The target is a FeoA-like domain protein from Bacteroidota, a member of a family associated with bacterial ferrous iron transport.

Target sequence: MATVIDLEHGQKGIIREFTGITLPIKLLELGCLPGNILELIQVAPFKDPIYINVNGSHIAIRRSLARQIELDIIEDSMGV

Starting minibinder, 85 residues: QNKPVELFKDEDGNIIIKRNIGGKYGWKELLKALKELAKEAKTKEFKEMLIVALLALIDYYRNKDGSLSEKGAEEIYNLIKELMQ

Folding the sequences together gives this model.
Amino acid sequence: MATVIDLEHGQKGIIREFTGITLPIKLLELGCLPGNILELIQVAPFKDPIYINVNGSHIAIRRSLARQIELDIIEDSMGV
Amino acid sequence: QNKPVELFKDEDGNIIIKRNIGGKYGWKELLKALKELAKEAKTKEFKEMLIVALLALIDYYRNKDGSLSEKGAEEIYNLIKELMQ
């Protein structure tokens, strides 16, 4: 299952339903919810922490938290 | 309150730094706020969170927007260097 740590720079994913995980309430309040879009913006030199855009919020989170967020990675297929 | 940058820390040790990208905040306001947070940064973890936020600032305002001045970029890189010590 793909997670935030599997995104490439600038790549986006749709957040999947949470199964067996608990995210910090503040992340939920910022829009880190199933169905919303998450974009990888920047990664620190040692791949931790990770800077993302989720539902319009620009936030930095630890890699350990990012790997808990499962995504459906968006393929660039808008040409159809 | 609407602040350019907000910090959230929970009991489990999760640190979340939010950059409020609104129509009112440019790179100068964001950098000023990050400098203020850097004064309070005591742990390696918090410093690392600030570093990634500063790198993201360069990515948007120099590489995409183009509005970040040469002196502004220098200030950001110098702050990153200080935080890495």
């Amino acid at each position: 299952m793909a997670t935030v740590i599997d995104l490439e720079h600038g790549q986006k994913g749709i957040i999947r339903e949470f199964t067996g995980i608990t995210l910090p309430i503040k992340l939920l309040e910022l829009g880190c919810l199933p169905g919303n879009i998450l974009e990888l913006i920047q990664v620190a030199p040692f791949k931790d922490p990770i800077y993302i855009n989720v539902n319009g919020s620009h936030i930095a989170i630890r890699r350990s938290l990012a790997r808990q967020i499962e995504l459906d990675i968006i393929e660039d297929s808008m040409g159809v | 309150q609407n602040k350019p940058v907000e910090l959230f820390k929970d009991e489990d040790g999760n640190i979340i730094i939010k950059r409020n990208i609104g129509g009112k905040y440019g790179w100068k306001e964001l950098l000023k706020a990050l400098k203020e947070l850097a004064k309070e940064a005591k742990t390696k973890e918090f410093k690392e969170m600030l570093i990634v936020a500063l790198l993201a600032l360069i990515d948007y305002y120099r590489n995409k927007d183009g509005s970040l001045s040469e002196k502004g970029a220098e200030e950001i890189y110098n702050l990153i260097k200080e935080l890495m010590q």

The site centres on the target strand running from Ser57 to Ile61. To one side lie Pro24 and a helix bearing Lys26, Leu27 and Leu30. To the other lie Tyr51, Pro49 and the stretch from Ile41 to Pro45, while Arg62 follows the strand's end.

The binder's second strand pairs with the target strand through backbone hydrogen bonds, from Ile17 to target Ala60 and from Arg19 to target His58. Its second helix covers the surface around target Pro49 and Tyr51. Each variant is made from the best design so far, called the parent sequence. All structures and binding changes here are computed predictions, unconfirmed by measurement.

## Variant 1: K3P and N14D

With the parent sequence as the baseline, K3P with N14D lowers predicted affinity. Binder Lys3 is a loop residue without steady target contact, while Asn14, on the second strand, rests against target Pro24. The variant has no reliable bound pose, and this comparison cannot separate the proline's effect from that of the new negative charge.

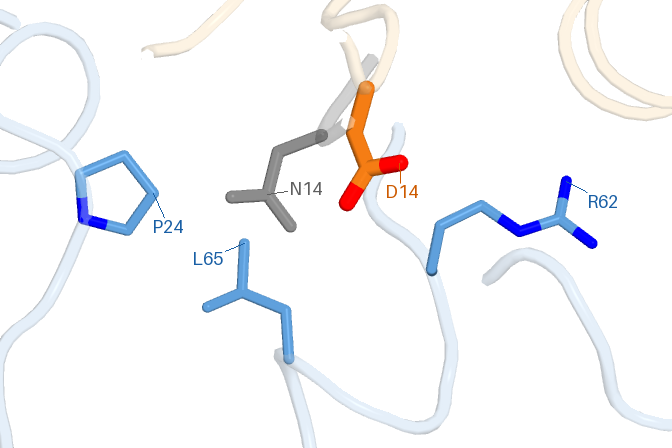
N14D beside target Pro24, Arg62 and Leu65, with the old side chain gray, the new one orange and target residues blue. Each close-up shows one of several predicted models, with close polar atoms joined by dashes; the text counts only contacts that most of the models share.

## Variant 2: N14D and I15P

Modelled engagement of the target wanes with N14D and I15P. In the parent sequence, Ile15 only grazes target Ala60 and Ile61, and after the substitutions no dependable complex emerges. Proline lacks a backbone NH and may distort the pairing strand, though Asp14 could also contribute.

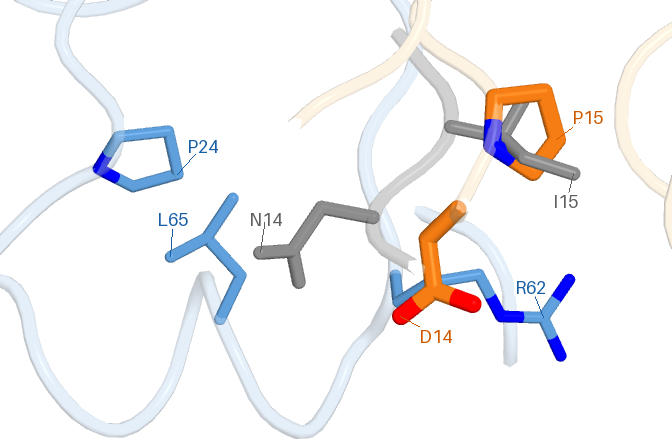
N14D and I15P near target Pro24, Arg62 and Leu65.

## Variant 3: A53V

With A53V, the binder is predicted to bind about as well as the parent sequence. Position 53, on the second helix, meets target Tyr51 as either alanine or valine, and binder Ile16 picks up a contact with target Ile61. The extra methyl groups fit but bring no clear benefit in this background, so the substitution is not kept.

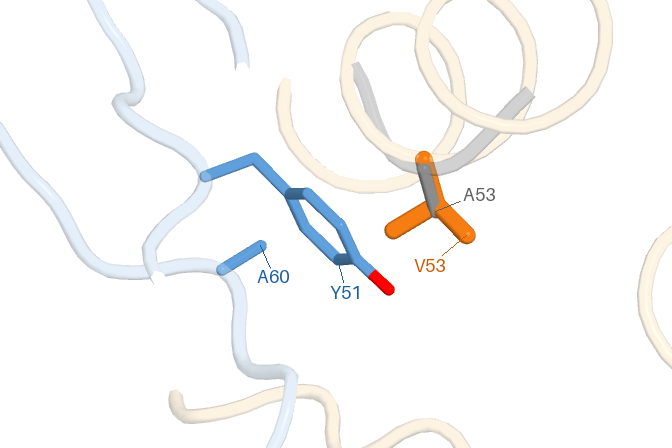
A53V beside target Tyr51 and Ala60.

## Variant 4: K3P

In silico, the K3P variant's affinity declines relative to the parent sequence. Binder Lys3 has no lasting contact to lose, yet the proline version cannot be placed on the target with confidence. The contacts do not explain this result.

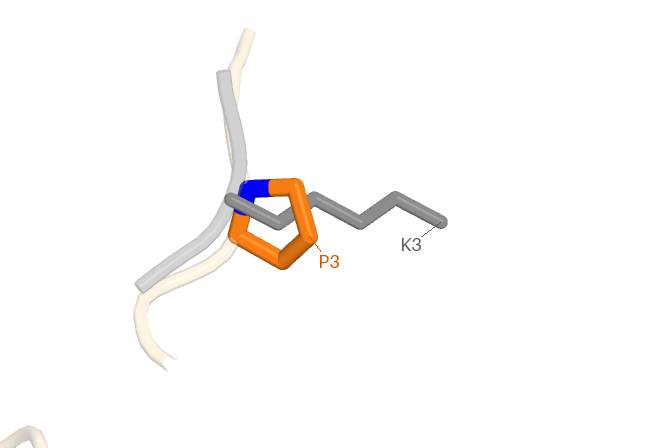
K3P, with no target residue close enough to be drawn.

## Variant 5: M49F

Against the parent sequence, M49F roughly ties on predicted affinity. Met49, on the binder's second helix, lies against target Pro49, Ala60 and Ile61. Phenylalanine keeps these and reaches Arg62. Elsewhere, binder Glu45 gains a salt bridge to target Arg62, binder Ile51 and Met84 meet target Pro45, and binder Glu48 leaves target Pro49. Either hydrophobic side chain seems to serve, and methionine stays.

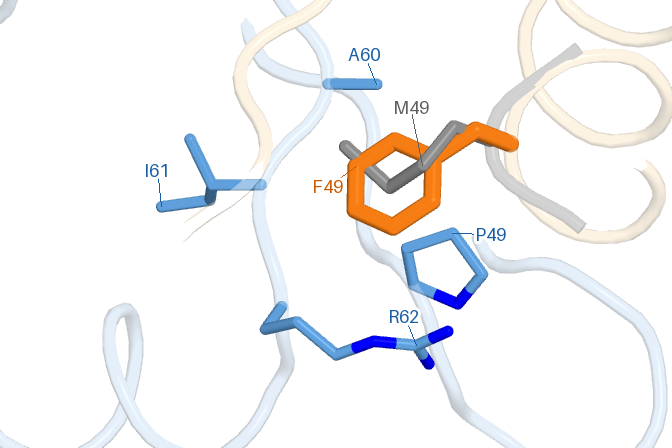
M49F among target Pro49, Ala60, Ile61 and Arg62.

## Variant 6: A56I

Put simply, A56I is expected to make this binder stick much less tightly. Ala56, on the second helix, sits against target Tyr51, and with isoleucine there is no convincing pose. A bulky, branched side chain probably crowds a place where the helix approaches the ring closely.

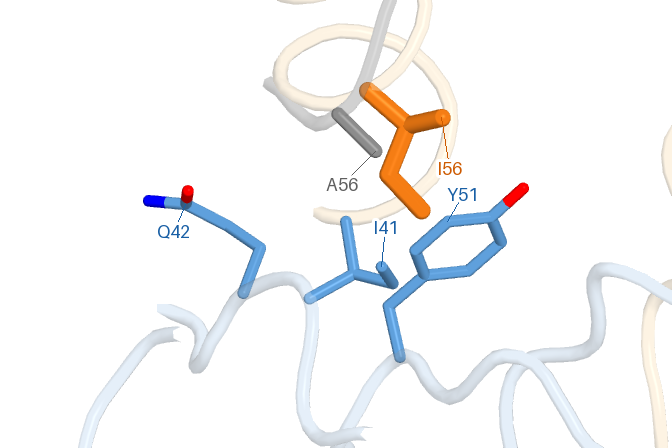
A56I beside target Ile41, Gln42 and Tyr51.

## Variant 7: V52Q

V52Q keeps predicted affinity near the parent sequence's baseline. Val52, on the binder's second helix, nestles among target Gln42, Val43, Ala44, Pro49 and Tyr51, of which glutamine retains only Ala44 and Pro49. Binder Glu48 loses target Pro49 and its salt bridge to Arg62, binder Met49 trades target Ala60 for Arg62, and binder Ile16 gains target Pro24 and Ile61. Gains may offset losses in this rearranged interface, and valine is retained.

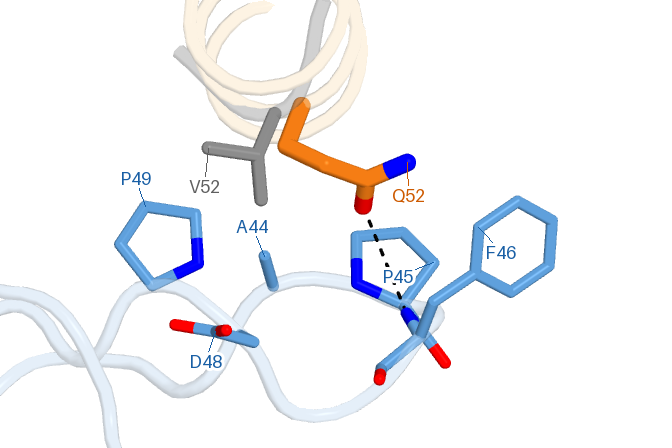
V52Q, with the old binder laid onto the new pose, near target Ala44, Pro45, Phe46, Asp48 and Pro49.

## Variant 8: M49E and V52R

Computed engagement falls sharply with M49E and V52R. Binder Met49 and Val52 both make nonpolar contact around target Pro49, and their replacement leaves no trustworthy pose. Burying charged groups on this largely hydrophobic surface is likely costly, although neither substitution can be blamed individually.

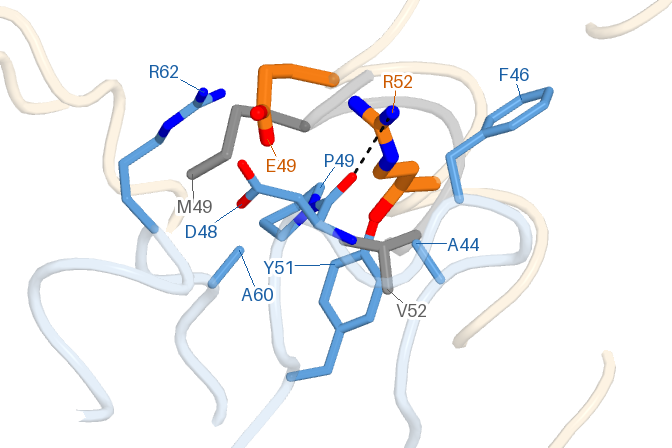
V52R and M49E near target Ala44, Pro49, Tyr51, Ala60 and Arg62.

## Variant 9: E48W and A56W

With E48W and A56W, the binder is predicted to bind far more loosely. In the parent sequence, Glu48 on the second helix touches target Pro49 and forms a salt bridge with Arg62, while Ala56 meets target Tyr51. The variant finds no well-defined placement. Loss of the charge pair, crowding by the large indole rings, or both could be responsible.

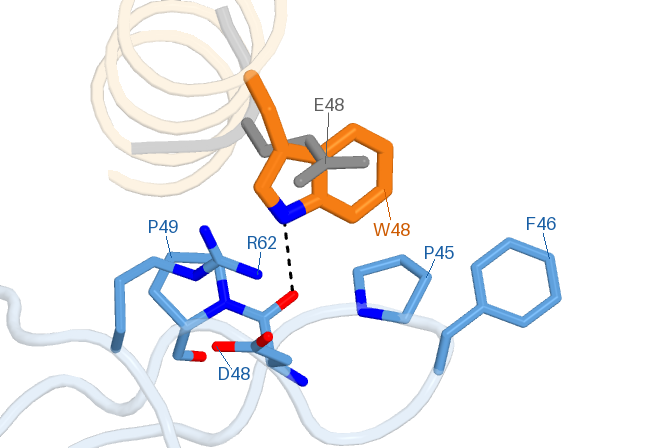
E48W near target Pro45, Phe46, Asp48, Pro49 and Arg62.

## Variant 10: V52T

In silico, the V52T variant's affinity drops far below that of the parent sequence. Threonine has nearly valine's shape but would bring a hydroxyl into the patch around target Val43, Pro49 and Tyr51, and no reliable complex results. Polarity alone is not the explanation, since glutamine is tolerated. Perhaps the longer glutamine can turn its polar end outward while threonine cannot.

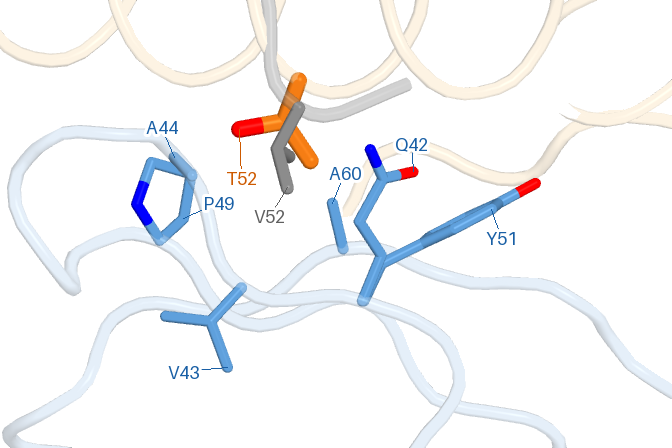
V52T among target Gln42, Val43, Ala44, Pro49, Tyr51 and Ala60.

## Variant 11: K3P and R19Q

Against the parent sequence, K3P with R19Q wins on predicted affinity by a wide margin. Arg19, on the binder's pairing strand, hydrogen bonds to target Tyr51 and His58 and leans on His58. Gln19 keeps the Tyr51 hydrogen bond and the backbone bond to His58, but now lies against Tyr51. Binder Ile16 gains target Ile61, binder Asp59 gains target Ile41, and binder Glu48 eases off target Pro49.

Pro3 makes no steady contact and is unfavorable alone, which points to R19Q as the source of the gain, at least alongside Pro3. The shorter, neutral amide may settle against the tyrosine better than arginine does. Both substitutions are carried forward as the new parent sequence.

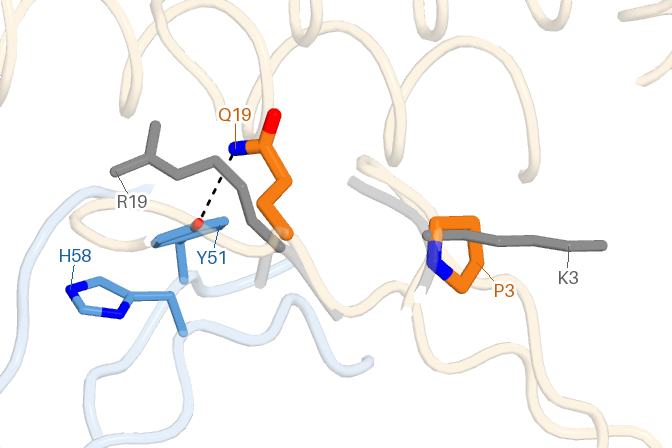
R19Q and K3P, with target Tyr51 and His58.

## Variant 12: K64Y

Put simply, K64Y makes the modelled binder stick less tightly. Lys64, on the second helix, just brushes target Glu39. Tyrosine finds no stable partner there, although binder Glu48 returns to target Pro49. Removing a loose attraction between opposite charges may account for the decline.

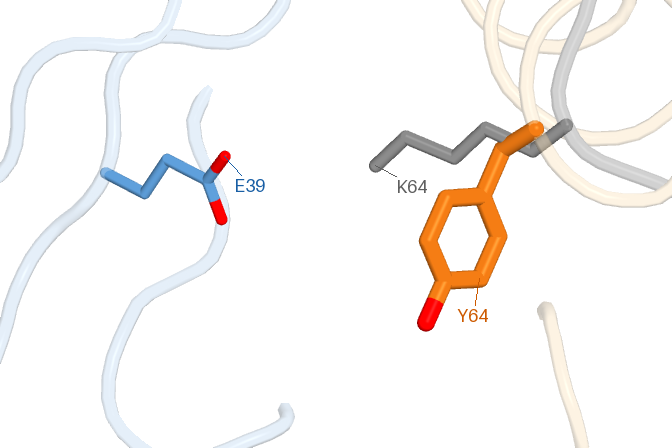
K64Y near target Glu39.

## Variant 13: A53F and M84E

Relative to the parent sequence, A53F with M84E greatly lowers predicted affinity. Binder Ala53 now makes only glancing contact with target Tyr51, and Met84, on the third helix, rests on target Pro45. The variant has no credible pose. Phenylalanine may be too large for the gap, and glutamate may suit the nonpolar proline ring poorly, but their effects are not separated.

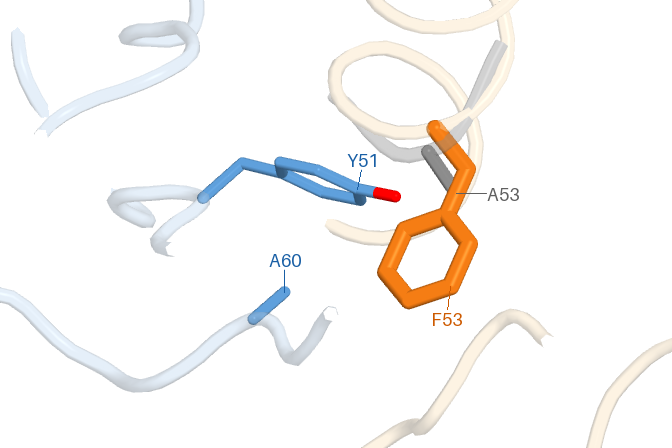
A53F beside target Tyr51 and Ala60.

## Variant 14: E48Y and A56M

Predicted engagement wanes steeply with E48Y and A56M. Binder Glu48 only skims target Ala44, Asp48 and Pro49, whereas tyrosine lies against target Phe46. Binder Met56 keeps target Tyr51 and adds Ile41. However, packing is lost between binder Gln19 and target Tyr51, binder Val52 and target Val43, and binder Leu55 and target Gln42. Together, the larger side chains seem to gain contacts at the expense of the central fit.

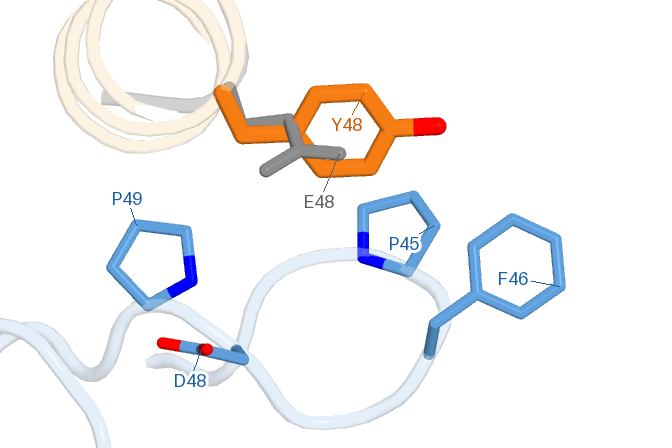
E48Y near target Pro45, Phe46, Asp48 and Pro49.

## Variant 15: E48V

With E48V, the binder is expected to hold the target much more loosely. Valine replaces glutamate's light contacts with firmer packing against target Pro49, so the contact changes do not explain the loss. One possibility is that negative charge matters near target Arg62, the salt bridge partner of binder Glu48 in the starting design. Valine also favors helices less than glutamate does.

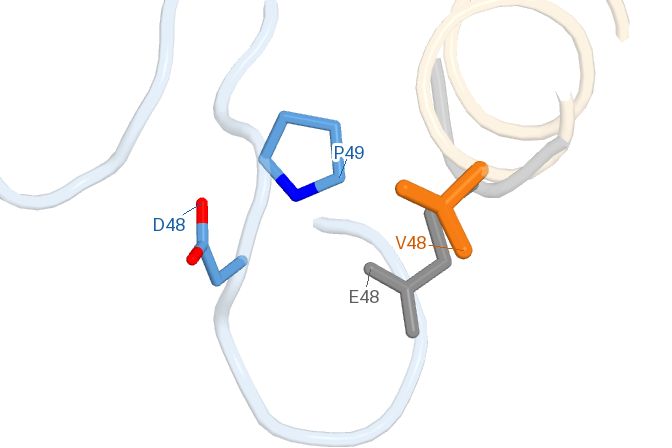
E48V beside target Asp48 and Pro49.

## Variant 16: I16T and I17R

In silico, affinity with I16T and I17R declines severely relative to the parent sequence. Binder Ile16 fills a largely hydrophobic niche formed by target Lys26, Leu27, Ile59 and Ile61, while Ile17 bonds through its backbone to target Ala60. No dependable pose survives. Threonine may fill the niche poorly, and arginine may unsettle the strand, with the share of each unknown.

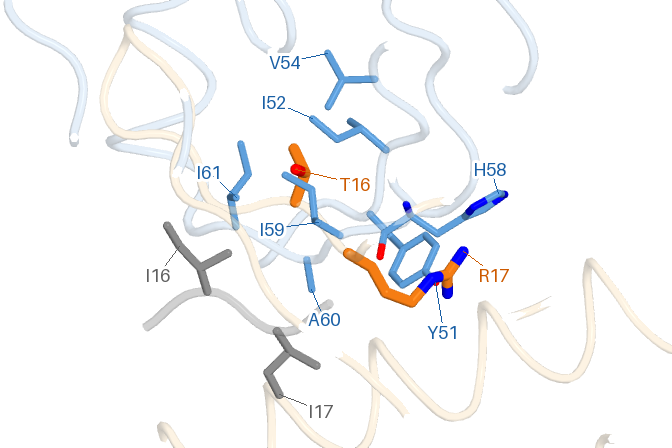
I16T and I17R, laid onto the earlier design's pose, near target Tyr51, His58, Ile59, Ala60 and Ile61.

## Variant 17: A53V

Against the parent sequence, A53V wins decisively on predicted affinity. Binder Ala53 scarcely reaches target Tyr51, whereas valine sits against it, and the contact between binder Asp59 and target Ile41 disappears. The same substitution is neutral in the starting design, so its value depends on the background of K3P and R19Q. Plausibly, Gln19 alters the fit around the tyrosine and leaves room that valine fills. A53V joins the parent sequence.

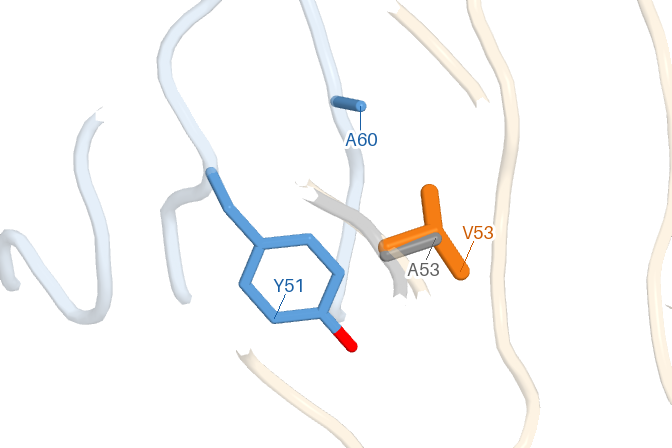
A53V beside target Tyr51 and Ala60.

## Variant 18: L55M

Put simply, L55M leaves the binder predicted to stick about as before. Leu55, on the second helix, contacts target Gln42, and methionine extends that contact to Ala44. Both nonpolar side chains appear adequate here, and leucine is kept.

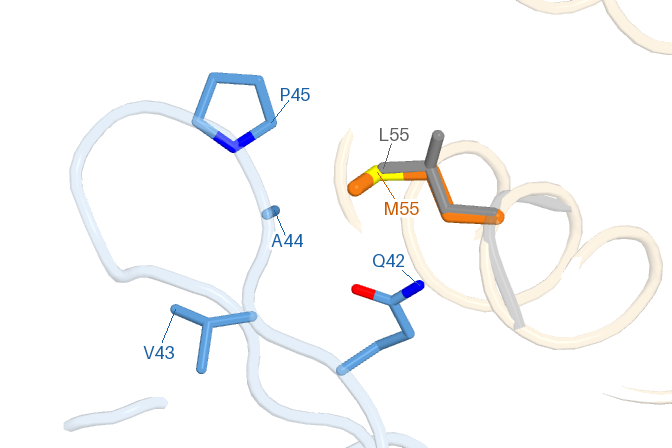
L55M beside target Gln42, Val43, Ala44 and Pro45.

## The resulting design

The best design is variant 17, which carries K3P, R19Q and A53V. It has a confidently modelled interface and is predicted to bind far better than the starting design.

Final sequence: QNPPVELFKDEDGNIIIKQNIGGKYGWKELLKALKELAKEAKTKEFKEMLIVVLLALIDYYRNKDGSLSEKGAEEIYNLIKELMQ

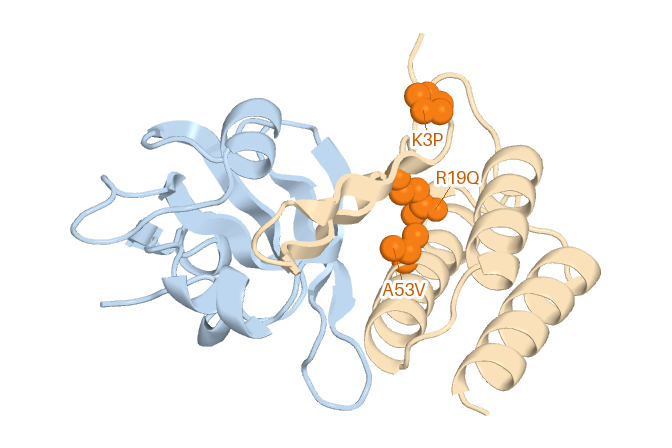
The whole final complex, with the target pale blue, the binder pale orange and the side chains that differ from the start as orange spheres.

## What this target wants

The predictions favor a binder strand whose backbone pairs with target His58 and Ala60, with hydrophobic Ile16 reaching toward target Leu27, Ile59 and Ile61. Binder Phe8, Lys18 and Ile21 add surrounding contacts but remain untested. Variants altering positions 14 to 17 all fare worse, though each carries paired substitutions.

Around target Tyr51, the favored combination is glutamine at binder position 19 for hydrogen bonding and packing, valine at 52 and 53, and small alanine at 56. Position 49 accepts methionine or phenylalanine, and position 55 leucine or methionine. Binder Glu45 and Glu48 both form salt bridges with target Arg62 in the final model, and every variant replacing Glu48 fares much worse.

The predictions argue against enlarging binder position 56, placing threonine at 52, charging 49 and 52 together, or exchanging Lys64 for tyrosine. They reward a close fit around target Tyr51 more than added bulk, and they suggest retrying a neutral substitution once its neighbors have changed.